# Designing a minibinder for a viral tail fiber protein

The target, a tail fiber protein from a prokaryotic dsDNA virus: MATTVTTATLKVDITETITLNGTTYDKTTTQSITGIAQYTSRVYQLKASTTHTVVEFASDPSNNVFDSDDFKYMRITNLDDTNAVNLTFATESNVGCAFQLDAGESFVISALTVDSNTSGGAITTLGHTISDLFIRTGASETDVEIVVATA

The starting 77-residue binder: RRIYFFVRYGGKEYSVVELDLDKNEGISAESFAKKVREALKKIKDEVGDDDDDDFFDNAYQLLTELFLQIAQLLNLI

Modelled complex:
Amino acid sequence: MATTVTTATLKVDITETITLNGTTYDKTTTQSITGIAQYTSRVYQLKASTTHTVVEFASDPSNNVFDSDDFKYMRITNLDDTNAVNLTFATESNVGCAFQLDAGESFVISALTVDSNTSGGAITTLGHTISDLFIRTGASETDVEIVVATA
Amino acid sequence: RRIYFFVRYGGKEYSVVELDLDKNEGISAESFAKKVREALKKIKDEVGDDDDDDFFDNAYQLLTELFLQIAQLLNLI
């Protein structure tokens, strides 16, 4: 069996369907993300009342750590029917941001280059800035699906 | 839905800016940076050491960069 890794294309379809005042609107948008060499999809059964480290990035990674320079795509989906979780995106420099992901919601980070409008701002990818994703559960065990794709 | 931006100092997490995304409370990068500077000065004055100027200056820079990255992405879902 060959050990050569060829790159793949990740196809992401987003479909919105809504009926508003008797009119149905239906739209699908497709993104093709090329150059994928690693694809990880996991469902985490996260213990209640606990903060979990679920994803790590580094510029010179060891085992079980994604290369931040190769980041292409991440999706986090709260698979629970009722319970929310808190997502925390932390950086190497002790700053970060956090927000709630409600039941059934997804947060998607594609391979978009973020354009800074501040003077002297750099264009970078989110994975290059973020070192960790933490998920904090409430009073109930909560299942979360996480997809990460890298070059 | 609310997003907050924080700094961890001395093993504790301090909220720096909090935004309410459900109310479409827009904030310019300039206004965000001003709020960050004011909040970090308060934190430094309350709990900081005299030698922590570099830490807080770096936190200011990174929080303003993180805002631009995260705020743009939150409009994509």

The binder's first strand pairs with the target's strand around Asn94 to Ala98, while its second helix rests against Val95, Cys97 and neighboring hydrophobic residues. All structures and outcomes here are computed, not measured. Each variant alters the binder and is compared with the best design so far, initially the starting sequence.

## 1. Arg8Tyr and Leu66Met

Could you tell me whether these changes are likely to hurt the interaction? Yes, the prediction is worse, with no reliable pose. Arg8 bonds to the target's Asn94 through its backbone, which tyrosine could also do. Leu66 lies against the target's Gly96, Cys97 and Ile130, where flexible methionine may fit less well.

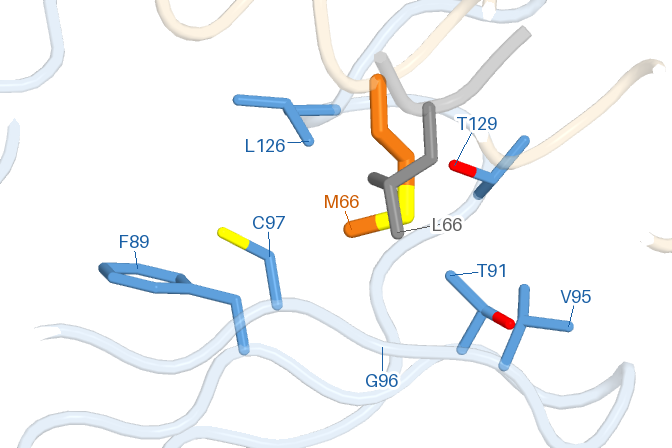
Leu66Met near Gly96, Cys97 and Ile130, with the old side chain gray, the new one orange and target residues blue. These views use one predicted model apiece and draw its polar contacts as dashes; the text follows the consensus of the predictions, so the two can differ.

## 2. Arg8Asn and Leu62Asn

Is this variant worth synthesizing for tighter binding? Yes, it is predicted to be better and becomes the best design so far. Asn8 keeps the backbone bond to Asn94. In the helix, Asn62 retains leucine's contacts with the target's Ser93 and Val95 and adds hydrogen bonds to Ser93 and His128, suggesting that a small amide suits this partly polar spot. Elsewhere, binder Tyr4 and Glu13 engage the target's Arg136.

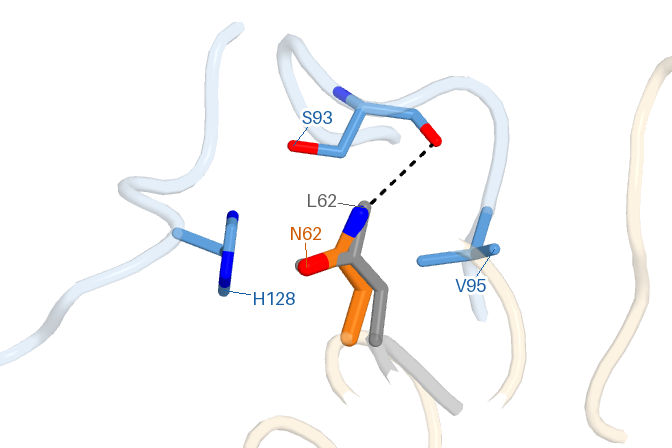
Leu62Asn beside the target's Ser93, Val95 and His128.

## 3. Phe5Leu and Asn62Gln

Is binding diminished in this variant? Yes, greatly, by prediction, and no dependable pose emerges. Leucine removes the strand's aromatic ring from the target's Cys97, while the longer glutamine may misplace the amide that bonds to Ser93 and His128.

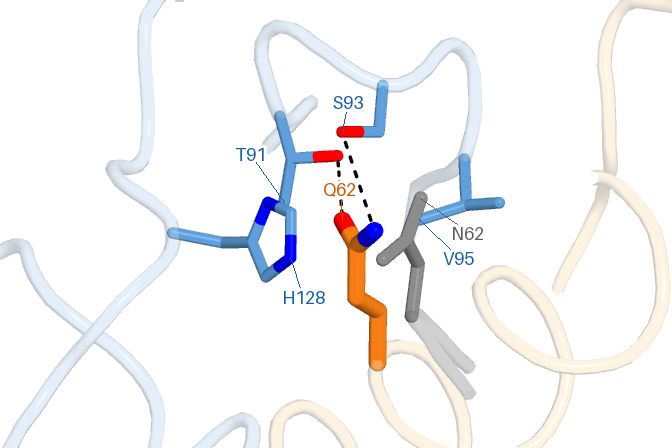
Asn62Gln near the target's Ser93, Val95 and His128.

## 4. Leu66His and Leu73Arg

Are these changes likely to hurt? Yes, the computed result is far worse, and the binder's placement is uncertain. Leu66 touches the target's Thr91 and Gly96, and Leu73 meets its Ile109. Polar or charged replacements probably sit poorly on this largely hydrophobic helix face.

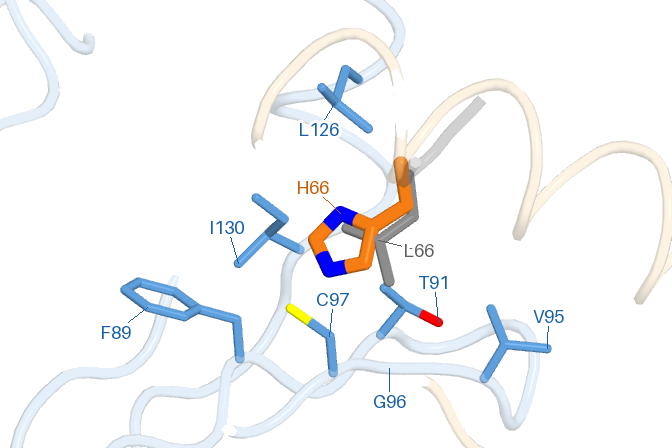
Leu66His among the target's Thr91, Gly96 and Cys97.

## 5. Phe5Asp and Asn62Gln

Would this variant be worth making? No, it is expected to bind far worse and has no trustworthy pose. Aspartate puts a charge where Phe5 covers the target's Cys97, which is probably costly. Gln62 is present again, so the two effects cannot be separated.

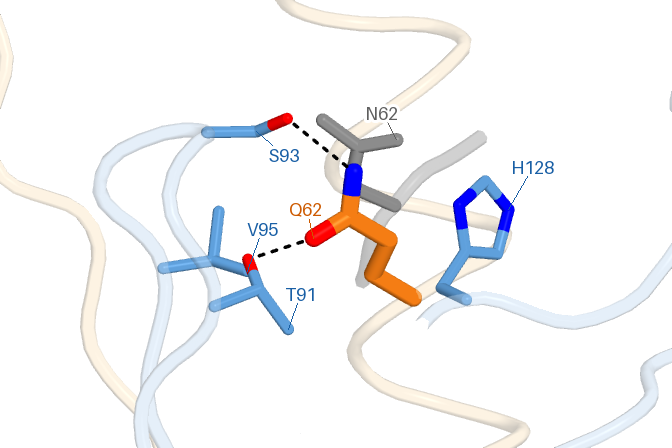
Asn62Gln with the target's Thr91, Ser93 and His128.

## 6. Asn62Thr and Leu63Tyr

Does this pair diminish binding? Yes, predicted binding falls sharply, with no clear pose. Threonine may be too short to reproduce Asn62's hydrogen bonds, and tyrosine may be too bulky where Leu63 meets the target's Val95.

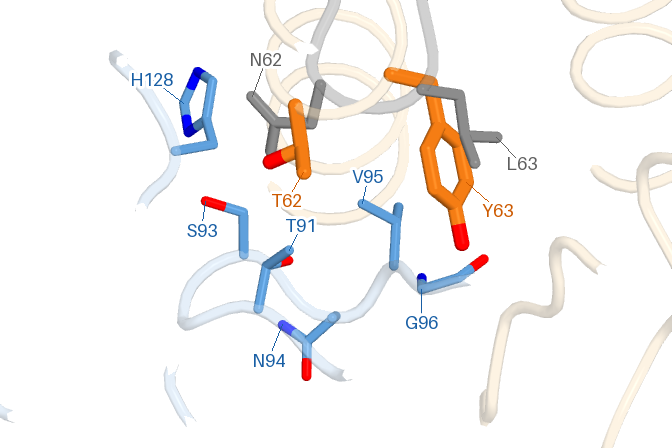
Asn62Thr and Leu63Tyr laid onto the earlier design's pose, near the target's Ser93, Val95 and His128.

## 7. Arg1His and Ile70Met

Should I expect these changes to hurt the interaction? No, they are predicted to help, and both are carried forward. At the binder's tip, arginine's salt bridge to the target's Glu105 gives way to histidine's hydrogen bonds with Asp102 and Glu105. Met70 touches Cys97 just as isoleucine does. Either change could account for the gain.

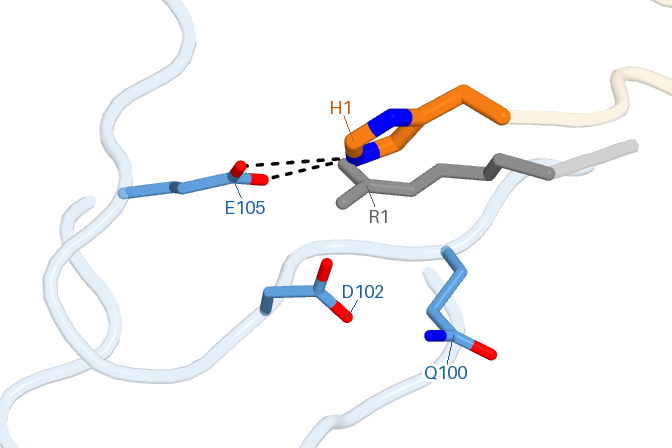
Arg1His beside the target's Gln100, Asp102 and Glu105.

## 8. His1Arg and Phe6Asn

Is this one worth synthesizing? No, it is predicted to bind worse, although Arg1 forms salt bridges with the target's Asp102 and Glu105. Asn6 keeps the backbone bond to Gly96 but loses phenylalanine's packing against Thr88, Gly96 and Cys97. Strand pairing apparently benefits from that hydrophobic cover.

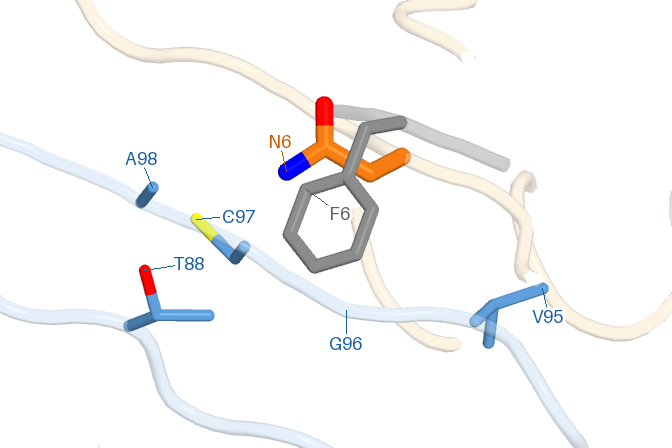
Phe6Asn facing the target's Thr88, Gly96 and Cys97.

## 9. Tyr4Phe and Glu13Phe

Is binding diminished here? Yes, the modelled interaction is weaker. Phe4 still pairs with the backbone of the target's Ala98, but no longer packs against it and lacks a hydroxyl to offer Arg136. Phe13, on the second strand, gives up glutamate's salt bridge to Arg136. Leaving that arginine without partners may explain the decline.

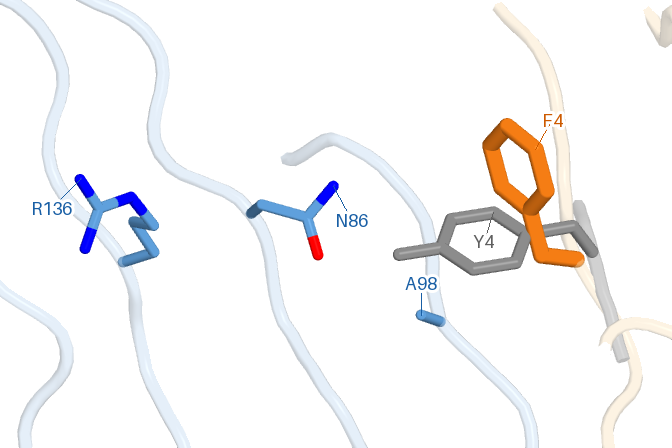
Tyr4Phe near the target's Asn86, Ala98 and Arg136.

## 10. Glu13Tyr and Leu66Ser

Could these changes harm the interaction? Yes, the prediction is much worse and gives no credible pose. Tyrosine cannot form Glu13's salt bridge, and small, polar serine probably leaves a gap where Leu66 covers the target's Val95 and Gly96.

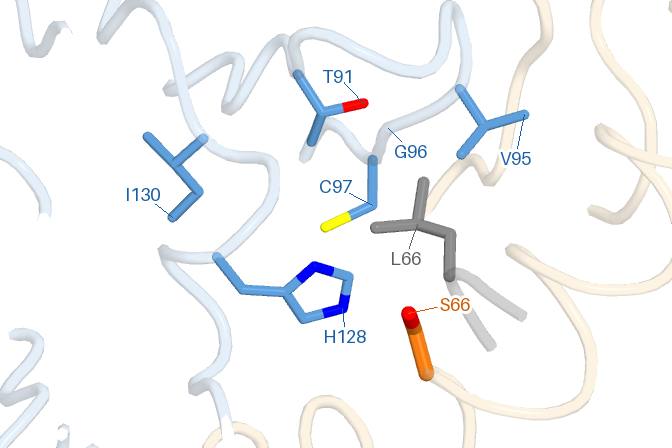
Leu66Ser near the target's Val95, Gly96 and Cys97.

## 11. His1Lys and Ile3Met

Is this variant worth making for tighter binding? Probably not, as predicted binding is about unchanged, so it is set aside. Met3 preserves isoleucine's contacts with the target's Cys97 and Phe99. Lys1 finds no lasting partner, suggesting that histidine's hydrogen bonds are dispensable.

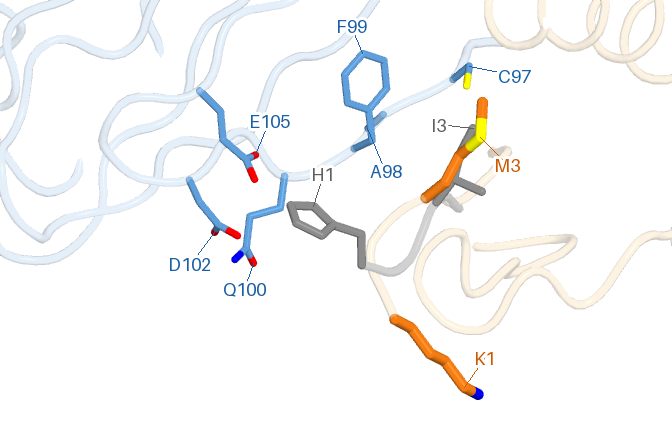
Ile3Met and His1Lys near the target's Cys97, Phe99, Asp102 and Glu105.

## 12. Phe5Thr and Glu13Asp

Do these changes diminish binding? Yes, the computed loss is large. Thr5 still touches the target's Cys97 but offers much less hydrophobic surface. Asp13 keeps the negative charge yet loses the salt bridge to Arg136, presumably because it is too short.

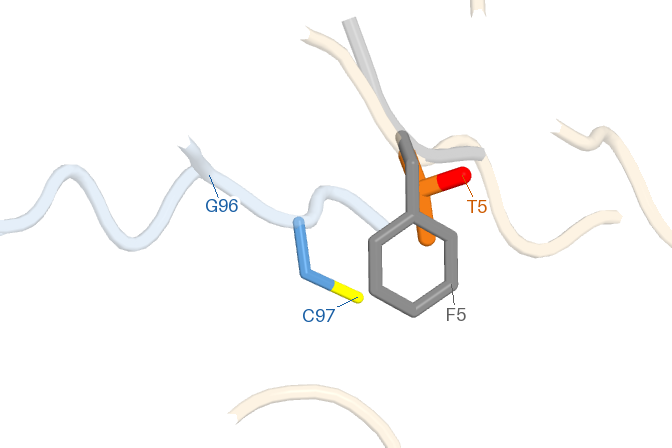
Phe5Thr beside the target's Gly96 and Cys97.

## 13. Ile3Trp and Phe5Val

Is this pair likely to hurt? Yes, badly, according to the prediction. Trp3 keeps the target's Phe99 but loses Cys97, which the smaller Val5 still reaches. Binder Leu73 and Leu74 also lose contact with Ile109 and Phe107, so reshaping the strand may disturb the helix's fit.

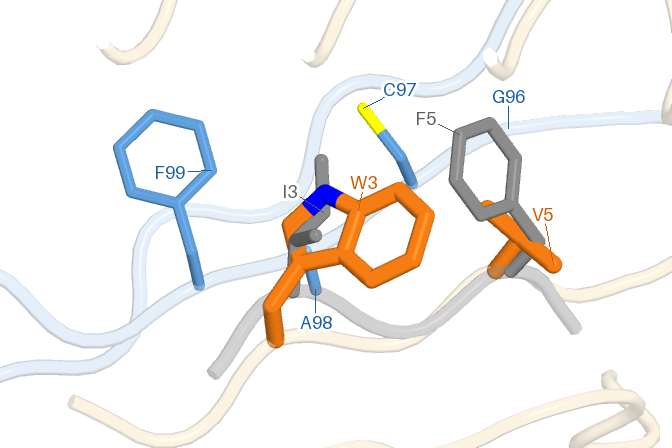
Ile3Trp and Phe5Val against the target's Cys97 and Phe99.

## 14. Met70Trp and Gln72Ser

Would synthesizing this variant pay off? Probably not, since modelled binding stays about level, and neither change is kept. Trp70 trades methionine's contact with the target's Cys97 for Phe89, Phe107 and Ile130, while Leu73 loses Ile109. The pocket seems to accept a large ring without rewarding it. Ser72 gives up only a glancing contact.

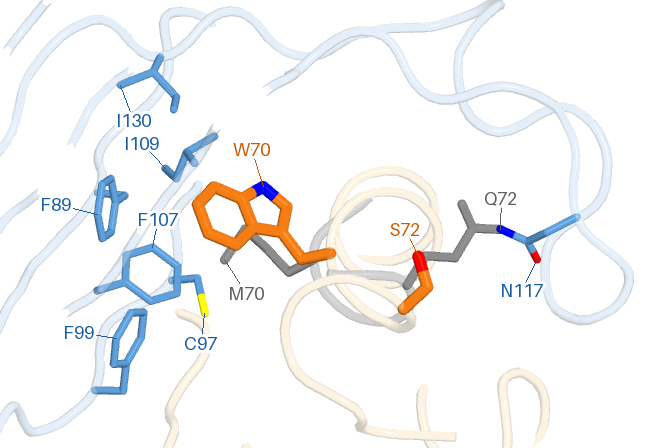
Met70Trp and Gln72Ser with the target's Phe89, Cys97, Phe107 and Ile130.

## 15. Leu63Glu and Leu74Ala

Is binding reduced in this variant? Yes, it is predicted to be far weaker, and no convincing pose remains. Glutamate brings a charge to Leu63's place against the target's Val95. Alanine probably cannot reach Phe99 and Phe107 as Leu74 does.

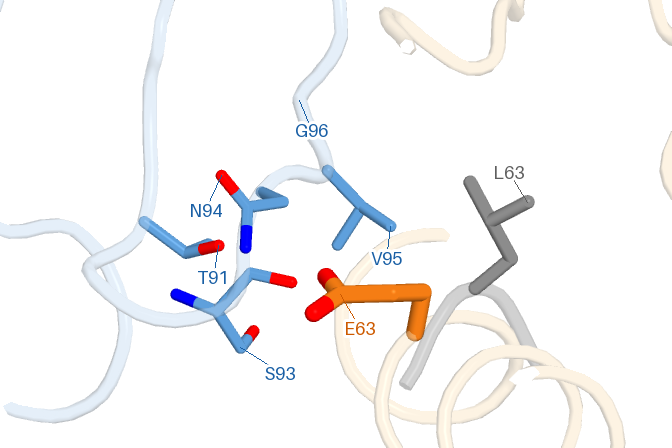
Leu63Glu laid onto the earlier design's pose, near the target's Asn94, Val95 and Gly96.

## 16. Ala59Gln and Gln69Leu

Could you tell me whether these changes are likely to hurt? No, they are expected to help, giving a new best design so far. Ala59 only grazes the target's Val95, whereas Gln59 reaches the Ser93 backbone with a hydrogen bond. Leu69 sacrifices glutamine's hydrogen bond to Thr129 but nestles among Val114, Leu126, Thr129 and Ile130. Each plausibly matches its surroundings better.

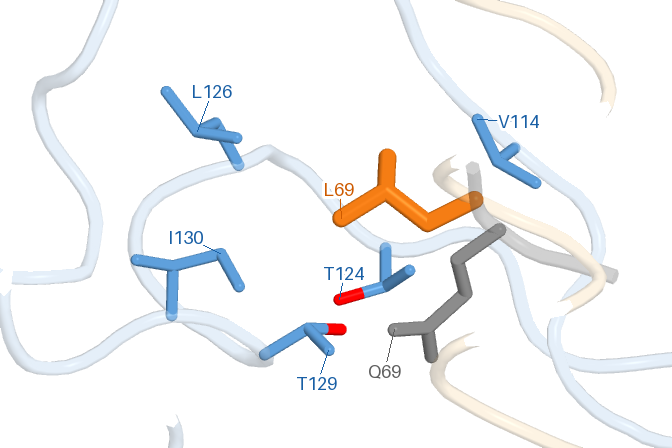
Gln69Leu among the target's Val114, Leu126, Thr129 and Ile130.

## 17. Arg2Lys and Gln61Lys

Is this variant worth synthesizing? Probably not, as predicted binding is much the same, so it is not adopted. Either side chain at position 2 merely brushes the target's Ala98 to Gln100, and position 61 makes no persistent contact before or after.

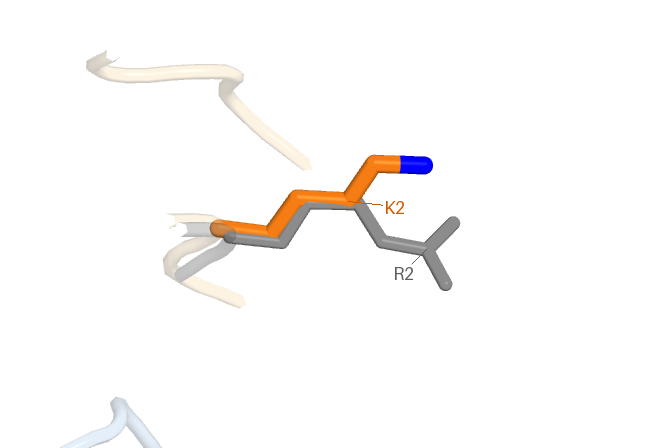
Arg2Lys, with no target residue close enough to be drawn.

## The resulting design

The best design overall is variant 16: HRIYFFVNYGGKEYSVVELDLDKNEGISAESFAKKVREALKKIKDEVGDDDDDDFFDNQYQNLTELFLLMAQLLNLI

It carries Arg1His, Arg8Asn, Ala59Gln, Leu62Asn, Gln69Leu and Ile70Met. It is predicted to bind far better than the starting design, with a confidently modelled interface.

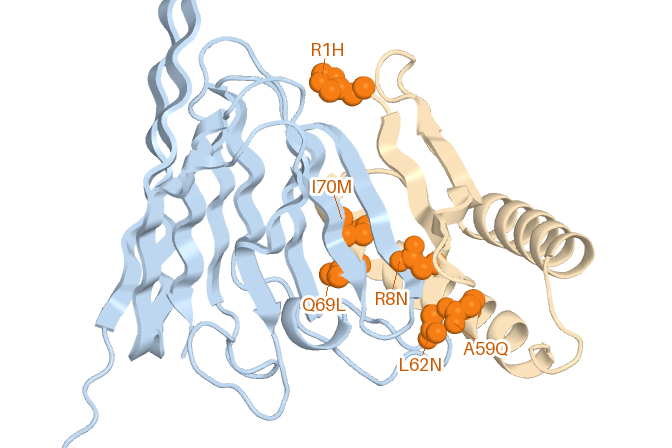
The final complex, with the target pale blue, the binder pale orange and side chains that differ from the start as orange spheres.

## What does this target want from a binder?

The predictions favor a strand that pairs through binder positions 4, 6 and 8 with the target's Ala98, Gly96 and Asn94. Phenylalanines at 5 and 6 cover the area around Cys97, and isoleucine or methionine at 3 meets Phe99.

On the helix, they favor leucines at 63, 66, 69, 73 and 74 against the hydrophobic surface from Val95 to Phe107 and Ile130, with methionine or tryptophan at 70. Polar groups suit the edges: Gln59 and Asn62 near the target's Ser93, and Tyr4 and Glu13 at its Arg136. Positions 1, 2, 61 and 72 appear more forgiving.

Because changes come in pairs, single-residue lessons remain inferences. Still, the predictions argue against shrinking Phe5 or Phe6, replacing Leu66, putting charges on the hydrophobic face, or removing the glutamate that reaches Arg136.